# Fitting a nanobody to the strand edge and helix of Rpo11

An arginine projected from a helix of the target, DNA-directed RNA polymerase subunit Rpo11, and met acidic side chains from two loops of a nanobody. Beside it lay a lysine, a hydrophobic patch and the edge of a β-strand. All structures and binding effects here were computed rather than measured, and may be mistaken.

Target sequence: MGRCMKITILKKEKDYLEFTVEGENETLLEPLKNALLRDEAVEYANYYIRHPKLDHPVFYVKVIEGKPQNAVKRAARAVVNYYKELLNDFKMKSERYEN

Starting nanobody: ELQLVESGGGLVQAGGSLTVSCAASGRTSSIDVMGWSRQAPGKERELVAVIILDIIIIYADTVKGRFTISRDNAKNTLYLQMNSLKPEDTAMYYCAAEDADDPDYEYWGQGTQVTVSG

This is the structural model for those sequences.
């Protein structure tokens, strides 16, 4: 396991959260956005990148109930499960090919 | 059934370093989220750092670059390495965990006090 997606909270309000995402796992940005949007507690969520070479992506999320950081944790858990399934599927195909 | 016990708190001078630990015991095999929160007197509890299966790490802005969360799965122990400590970091530090089988329930330790003087 050597790679982590690092999230840093920038702004926290009762129903709103902004955070940055760092690391080589930018391919997880869309899965994270989709996981947030599937959450019934989430009113809206999206991200933007002002300067791709200079800035990390910034996510923002607003919830209609509960704490926004809990929605982010639930979405992150879902992304982790997606990522594990992707790695496992690749391993199974590689083993089948070698056999 | 999951129990969390924090340790390693103490008094440290500003600019110093300290590691706090959280030993997990009991039903630990399905724990997928662990983290640290802190509460200073008269303030709300705030999230400090969270680690999800060693794949996603979350930090509060106030500790970015100074604190490092990690876990040792063989020892079922969560760590928080705190460097460049400031008086504002003074708080009771709590370990928390979530079970994949019961994701809406959070387990909490009793906390360990960190006091930063100077």
């Amino acid at each position: 396991m050597g790679r982590c997606m690092k999230i840093t909270i920038l702004k926290k309000e009762k129903d709103y959260l902004e955070f940055t995402v760092e690391g080589e796992n930018e391919t997880l940005l869309e899965p994270l956005k989709n996981a947030l949007l599937r959450d019934e507690a989430v009113e809206y969520a999206n991200y933007y990148i002002r300067h791709p070479k200079l800035d990390h992506p910034v996510f923002y999320v607003k919830v209609i109930e509960g704490k926004p950081q809990n929605a982010v944790k639930r979405a992150a858990r879902a992304v982790v499960n997606y990522y594990k399934e992707l790695l496992n599927d690749f391993k199974m195909k590689s083993e089948r090919y070698e056999n | 059934e999951l129990q969390l016990v924090e340790s390693g708190g103490g008094l440290v001078q500003a600019g110093g370093s300290l590691t706090v630990s959280c030993a997990a015991s009991g039903r630990t095999s399905s724990i997928d989220v662990m983290g640290w929160s802190r509460q200073a007197p008269g303030k709300e509890r705030e999230l400090v750092a969270v680690i999800i299966l060693d794949i996603i790490i979350i930090y509060a802005d106030t500790v970015k670059g100074r604190f490092t969360i990690s876990r040792d799965n063989a020892k079922n122990t969560l760590y928080l390495q705190m460097n460049s400590l400031k008086p504002e970091d003074t708080a009771m530090y709590y370990c928390a965990a979530e079970d994949a089988d019961d994701p809406d329930y959070e387990y909490w330790g009793q906390g360990t006090q960190v006091t930063v003087s100077g």

Numbering runs sequentially along each chain, without an antibody scheme, and edited residues are always the binder's.

In the starting model, the binder's CDR2 and the framework just beyond it made backbone hydrogen bonds to target Met5, Ile7 and Ile9, while CDR2 side chains covered the helix around target Ala76 and Val80. Binder Asp32, Glu98 and Glu106 met the basic pair, target Lys73 and Arg77. This design was the first running best.

## Round 1: Leu53 to Phe, Tyr59 to Val, Asp99 to Leu

Leu53 had rested on target Val80 and Lys84, Tyr59 had lain against target Lys6 while pairing with the strand, and Asp99 had grazed target Arg77. Under these edits, predicted affinity moved sharply downward. The variant could not be placed reliably, and no single edit could be blamed.

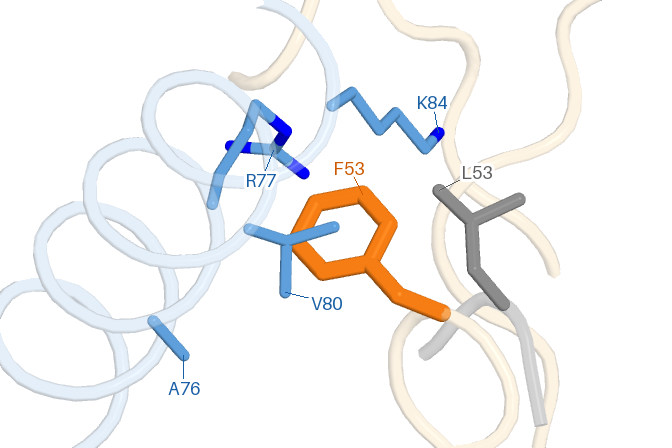
Leu53 to Phe near target Arg77, Val80 and Lys84, with the old side chain gray, the new one orange and target residues blue. In every panel, a dashed line is a polar contact in that particular model; a bond that most other predictions lack is treated as absent in the text.

## Round 2: Ile55 to Gly

Ile55 had touched target Met1, Val80 and Tyr83, its backbone bonded to target Met5. Glycine here tended to worsen predicted binding. No dependable pose emerged, but removing the side chain probably uncovered hydrophobic surface and loosened the backbone.

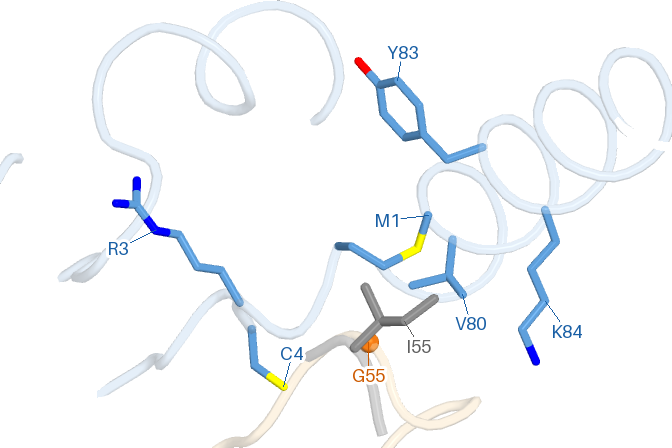
Ile55 to Gly, with target Met1, Val80 and Tyr83.

## Round 3: Val33 to Gln

Val33, in CDR1, had leaned on target Arg77. Glutamine seemed to hurt modelled binding badly. Its contacts were unresolved, though a longer, polar side chain may have fitted poorly beside the arginine's salt bridges.

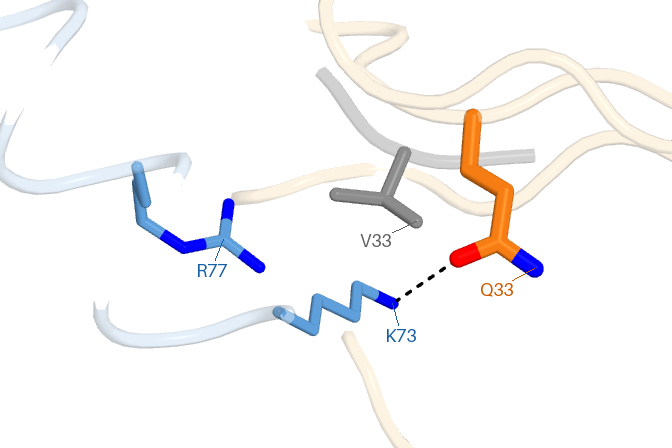
Val33 to Gln, with target Lys73 and Arg77.

## Round 4: Ile58 to Leu

Ile58 had sat against target Ile7 in the paired strands. Under this conservative edit, expected affinity for the target went down steeply. The model settled on no clear arrangement. Leucine is similarly hydrophobic but lacks the β-branch that favors an extended backbone, so shape was probably what mattered.

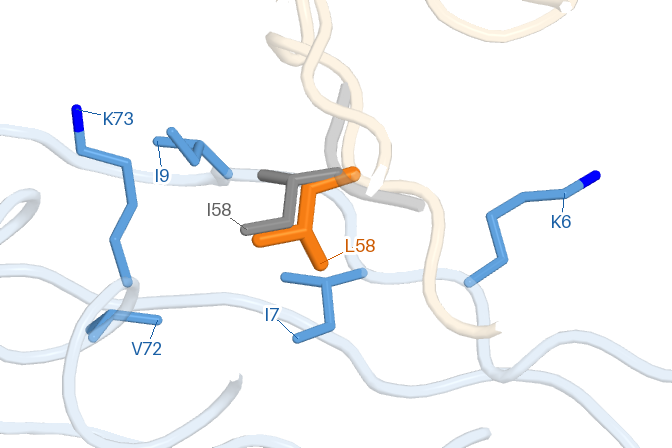
Ile58 to Leu, laid onto the earlier pose near target Ile7, Ile9 and Val72.

## Round 5: Ile56 to Trp, Ile57 to Asn, Ile58 to Phe

Ile56 had nestled among target Met5, Ala76, Val79 and Val80, while Ile57 and Ile58 had touched target Cys4 and Ile7, respectively. The combination was predicted to weaken binding greatly. No trustworthy complex resulted. The aromatics may have crowded the junction of strand and helix, though their effects were not isolated.

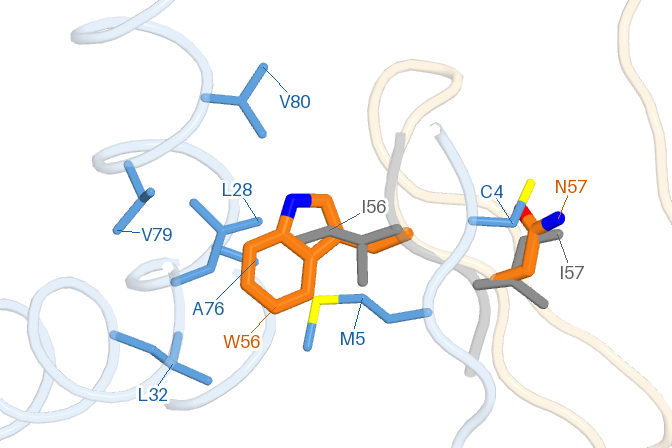
Ile56 to Trp and Ile57 to Asn, with target Cys4, Met5, Ala76 and Val80.

## Round 6: Ile56 to Thr

Here Ile56 alone changed, in its hydrophobic niche between target Met5 and the helix. With threonine, computed affinity moved far downward. The pose was uncertain, but the likely cost was putting a hydroxyl among nonpolar groups while giving up some packing.

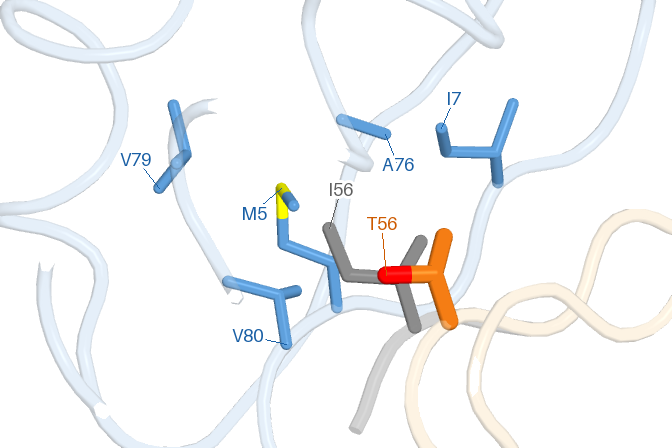
Ile56 to Thr, with target Met5, Ala76, Val79 and Val80.

## Round 7: Asp32 to Tyr

Asp32, in CDR1, had formed a salt bridge with target Arg77. Tyrosine tended to worsen predicted binding severely. The ring could not be located with confidence, and either lost charge or added bulk could have been responsible.

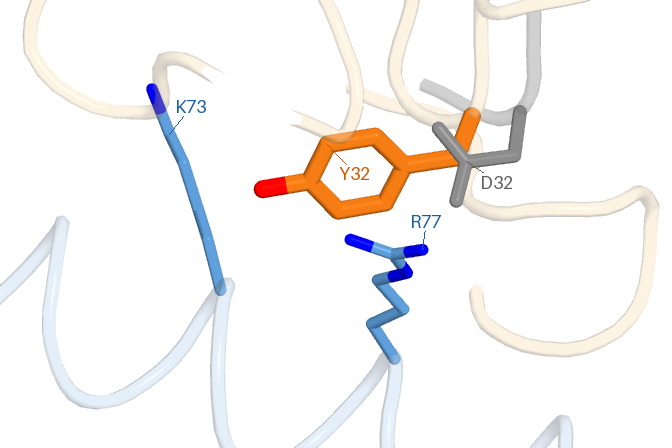
Asp32 to Tyr, with target Lys73 and Arg77.

## Round 8: Glu98 to Gln

Glu98, in CDR3, had bridged target Lys73 and Arg77. The amide seemed to do great harm to computed binding. No reliable geometry came back, but glutamine keeps nearly the same shape, which pointed to the negative charge as the useful feature.

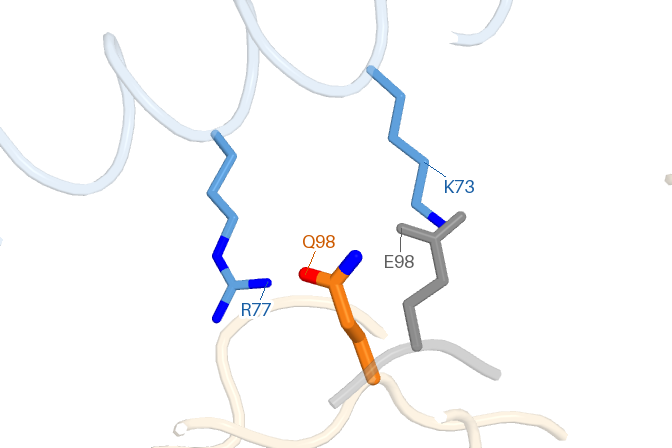
Glu98 to Gln, with target Lys73 and Arg77.

## Round 9: Asp32 to Phe, Leu53 to Val, Tyr59 to His

Asp32 had paired with target Arg77, Leu53 had met target Val80 and Lys84, and Tyr59 had covered target Lys6. Under these edits, predicted affinity went down a long way. The binder's placement was unclear. Losing the acid may have been enough, as round 7 suggested.

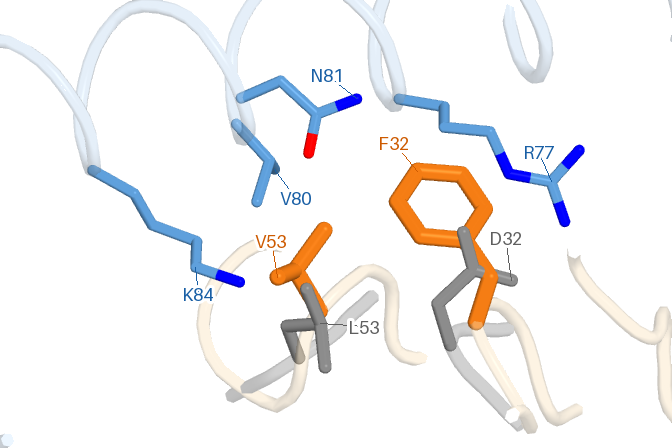
Asp32 to Phe and Leu53 to Val, laid onto the earlier pose near target Arg77, Val80 and Lys84.

## Round 10: Ile58 to Asp, Tyr59 to Ile, Asp99 to Gln

Ile58 and Tyr59 had lined the target strand at Ile7 and Lys6, with Asp99 at the fringe of target Arg77. The set was predicted to weaken binding markedly. It gave no convincing pose, although a carboxylate facing target Ile7 was a plausible liability.

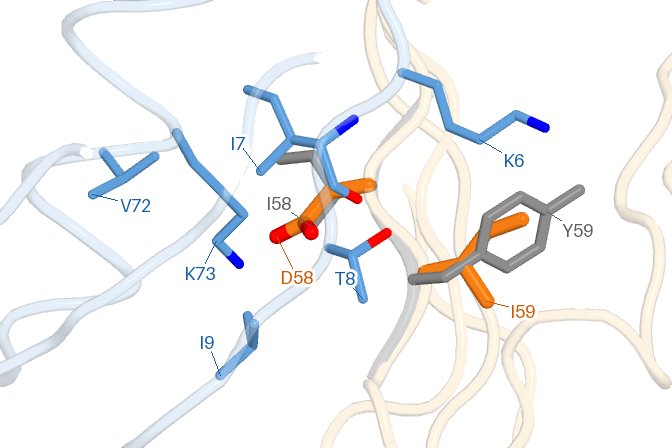
Ile58 to Asp and Tyr59 to Ile, laid onto the earlier pose near target Lys6, Ile7 and Ile9.

## Round 11: Val33 to His

This edit put a ring where Val33 had met target Arg77. Modelled affinity moved steeply downward. The new contacts could not be read, but together with the glutamine result this suggested a preference for a small, nonpolar residue.

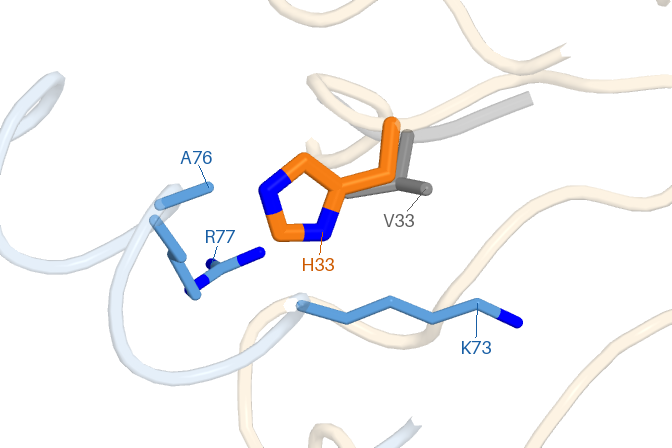
Val33 to His, with target Lys73, Ala76 and Arg77.

## Round 12: Asp54 to Val, Ile55 to Gly, Glu98 to Asp

Asp54 had brushed target Met1 and Cys4, Ile55 had reached target Val80 and Tyr83, and Glu98 had engaged the basic pair. Together the edits tended to worsen predicted binding greatly. The complex was poorly defined. Glycine alone had cost less, so the valine or the shorter acid probably added to the damage.

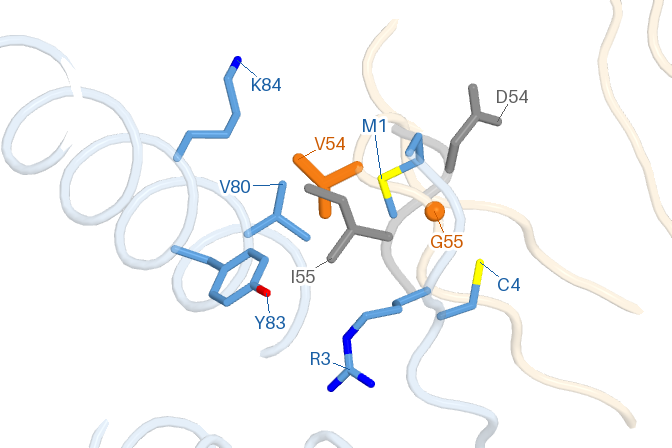
Ile55 to Gly and Asp54 to Val, laid onto the earlier pose near target Met1, Cys4 and Tyr83.

## Round 13: Ile58 to Pro

Ile58 had contacted target Ile7 from between the strand-pairing binder residues 57 and 59. Proline seemed to hurt expected binding severely. No firm pose was found, and the ring's constraint on the backbone probably disturbed the pairing.

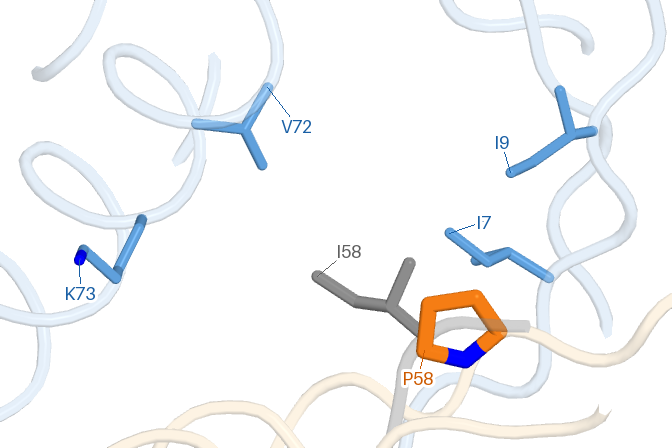
Ile58 to Pro, with target Ile7, Ile9 and Val72.

## Round 14: Asp32 to Asn

This edit neutralized Asp32, the partner of target Arg77, with little change in size. Computed affinity for the target went down sharply. Although the pose was unresolved, lost charge now offered a common explanation for every replacement at this position. The starting design was still the running best.

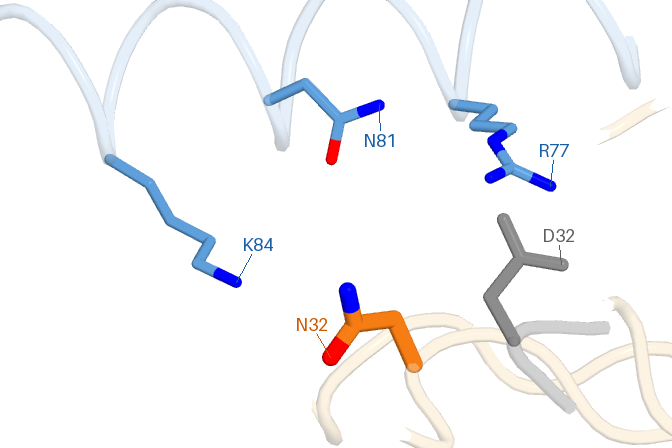
Asp32 to Asn, with target Arg77, Asn81 and Lys84.

## Round 15: Leu53 to Gly

Leu53 had lain across target Val80 and Lys84 on the helix. Removing its side chain was predicted to strengthen binding greatly, and this variant became the running best.

Gly53 only skimmed those same residues, so direct contacts did not explain the gain. Glycine can adopt backbone angles that are costly for other residues, and it may have let CDR2 turn more comfortably against the helix.

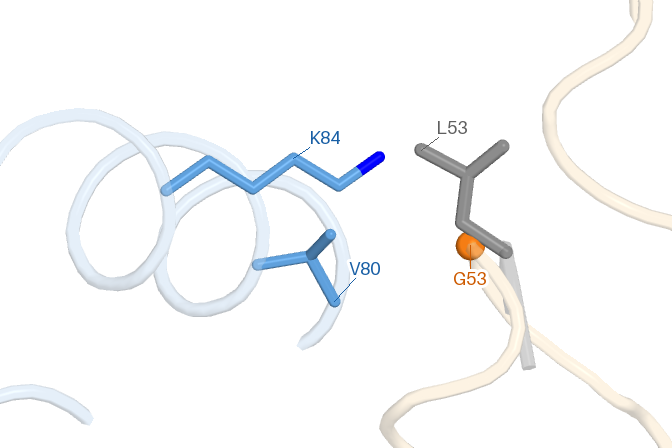
Leu53 to Gly, with target Val80 and Lys84.

## Round 16: Val50 to Gln, Ile52 to Tyr, Ile57 to Tyr

In the Gly53 design, Val50 had touched target Lys73, Ile52 had covered target Ala76, Arg77 and Val80, and Ile57 had met target Cys4. Under these edits, predicted affinity moved far downward, and they were dropped.

Gln50 hardly reached target Lys73, and Tyr52 picked up that lysine but left target Val80. Tyr57 kept the existing strand contacts. Binder Asp32 traded its salt bridge with target Arg77 for one with target Lys84, suggesting that the larger residues had shifted the fit along the helix.

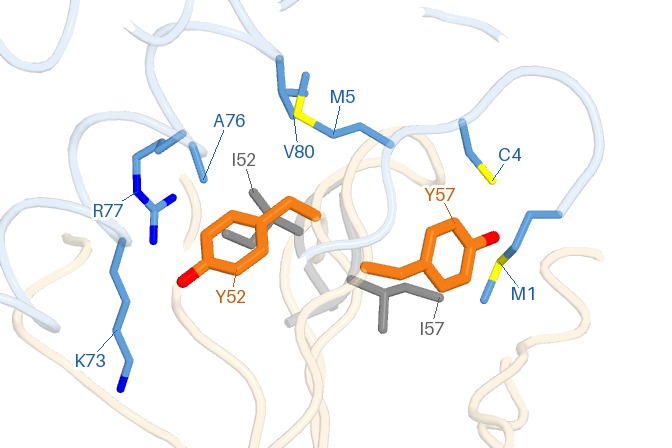
Ile57 to Tyr and Ile52 to Tyr, with target Cys4, Lys73, Ala76 and Arg77.

## Round 17: Gly53 to Trp

Gly53 had made only glancing contact with target Val80 and Lys84. Tryptophan tended to worsen modelled binding, so glycine stayed.

Trp53 lay against both residues and hydrogen-bonded to target Asn81. Binder Asp32 gained contacts with target Arg77 and Asn81, and binder Lys64 a salt bridge with target Glu22. These additions did not account for the loss, which again hinted at a backbone preference for glycine.

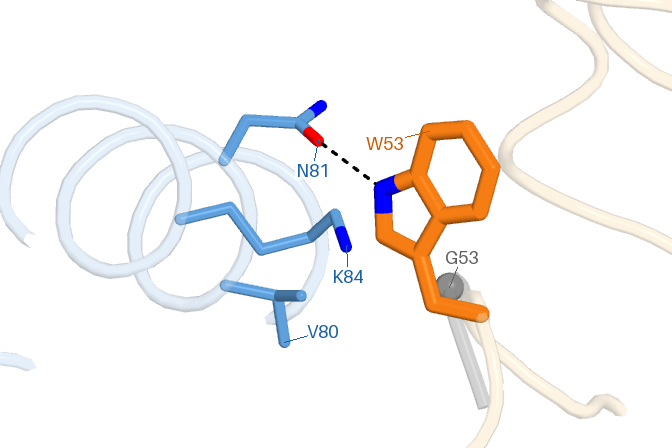
Gly53 to Trp, with target Val80, Asn81 and Lys84.

## Round 18: Ile55 to Leu, Ile56 to Val, Ile57 to Thr

In the running best, Ile55 had touched target Val80 and Tyr83, Ile56 had filled the niche among target Met5, Ile7, Ala76, Val79 and Val80, and Ile57 had rested on target Cys4. The trio seemed to help predicted binding and was carried forward.

Leu55 added contact with target Lys84 and a backbone hydrogen bond to target Cys4. Val56 touched only target Met5 and Val80. Thr57 lost the cysteine packing but kept its backbone bonds, and binder Ile58 now reached target Ile9. The strands may have seated better, though no edit could be credited alone.

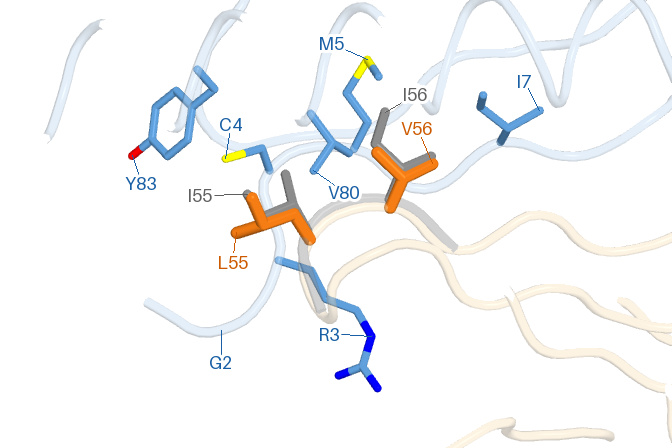
Ile55 to Leu and Ile56 to Val, with target Cys4, Met5, Val80 and Tyr83.

## Round 19: Thr57 to Ile, Ile58 to Leu, Tyr59 to Val

Thr57 had paired with target Met5 and Ile7, Ile58 had contacted target Ile7 and Ile9, and Tyr59 had lain along target Lys6. Under these edits, expected affinity went down heavily, leaving the running best unchanged.

The backbone bonds survived, Ile57 regained target Cys4, Leu58 kept its predecessor's partners, and binder Val56 reached target Ile7. Val59 touched target Thr8 instead of Lys6. Such modest changes explained little, although leucine at 58 had been costly alone and losing the tyrosine ring may have contributed.

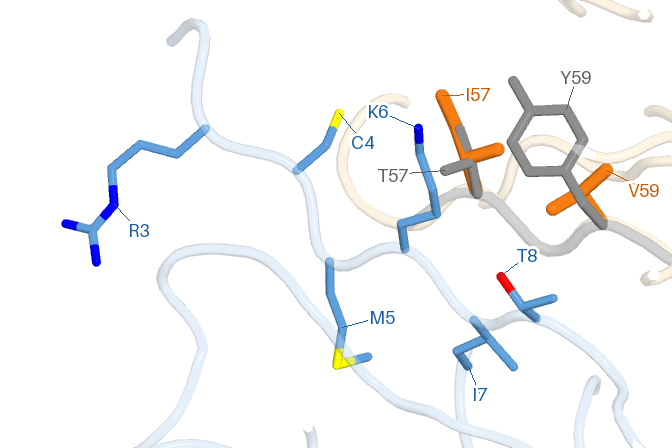
Thr57 to Ile and Tyr59 to Val, with target Cys4, Lys6 and Thr8.

## The overall best and what Rpo11 wants

The best design came from round 18 and carried Leu53 to Gly, Ile55 to Leu, Ile56 to Val and Ile57 to Thr. It was predicted to bind far better than the start, with moderate confidence in its interface.

Final sequence: ELQLVESGGGLVQAGGSLTVSCAASGRTSSIDVMGWSRQAPGKERELVAVIIGDLVTIYADTVKGRFTISRDNAKNTLYLQMNSLKPEDTAMYYCAAEDADDPDYEYWGQGTQVTVSG

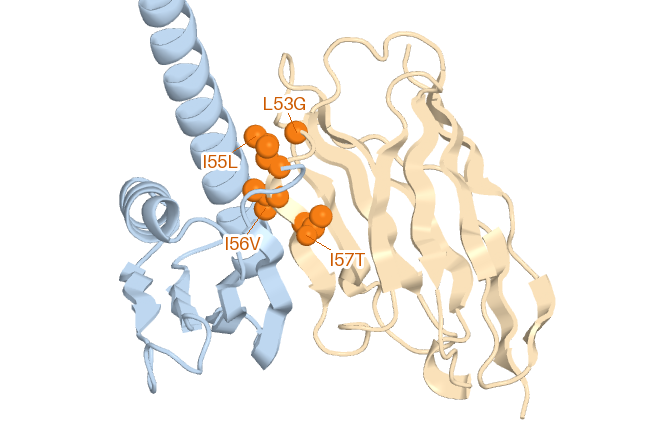
The final complex, with the target pale blue, the binder pale orange and side chains that differ from the start as orange spheres.

The predictions favored a binder that paired its backbone, through positions 55, 57, 59 and 61, with the target from Cys4 to Ile9. Along that stretch they favored aliphatic residues at 55 and 56 facing the helix, and isoleucine specifically at 58. Position 57 could be polar, as threonine showed. Binder Val50, Ile52 and Tyr59 supplied further packing, but were only changed in combinations, so their requirements remained less certain.

Opposite target Lys73 and Arg77, the predictions favored keeping binder Asp32 and Glu98 acidic, with compact Val33 alongside. The salt bridges from binder Glu106 and Lys64 went untested. At 53 they preferred glycine to leucine or tryptophan, even though both made more contact. They argued against neutralizing the acids at 32 and 98, enlarging 33, stripping the side chain from 55, making 56 polar or altering the branching at 58.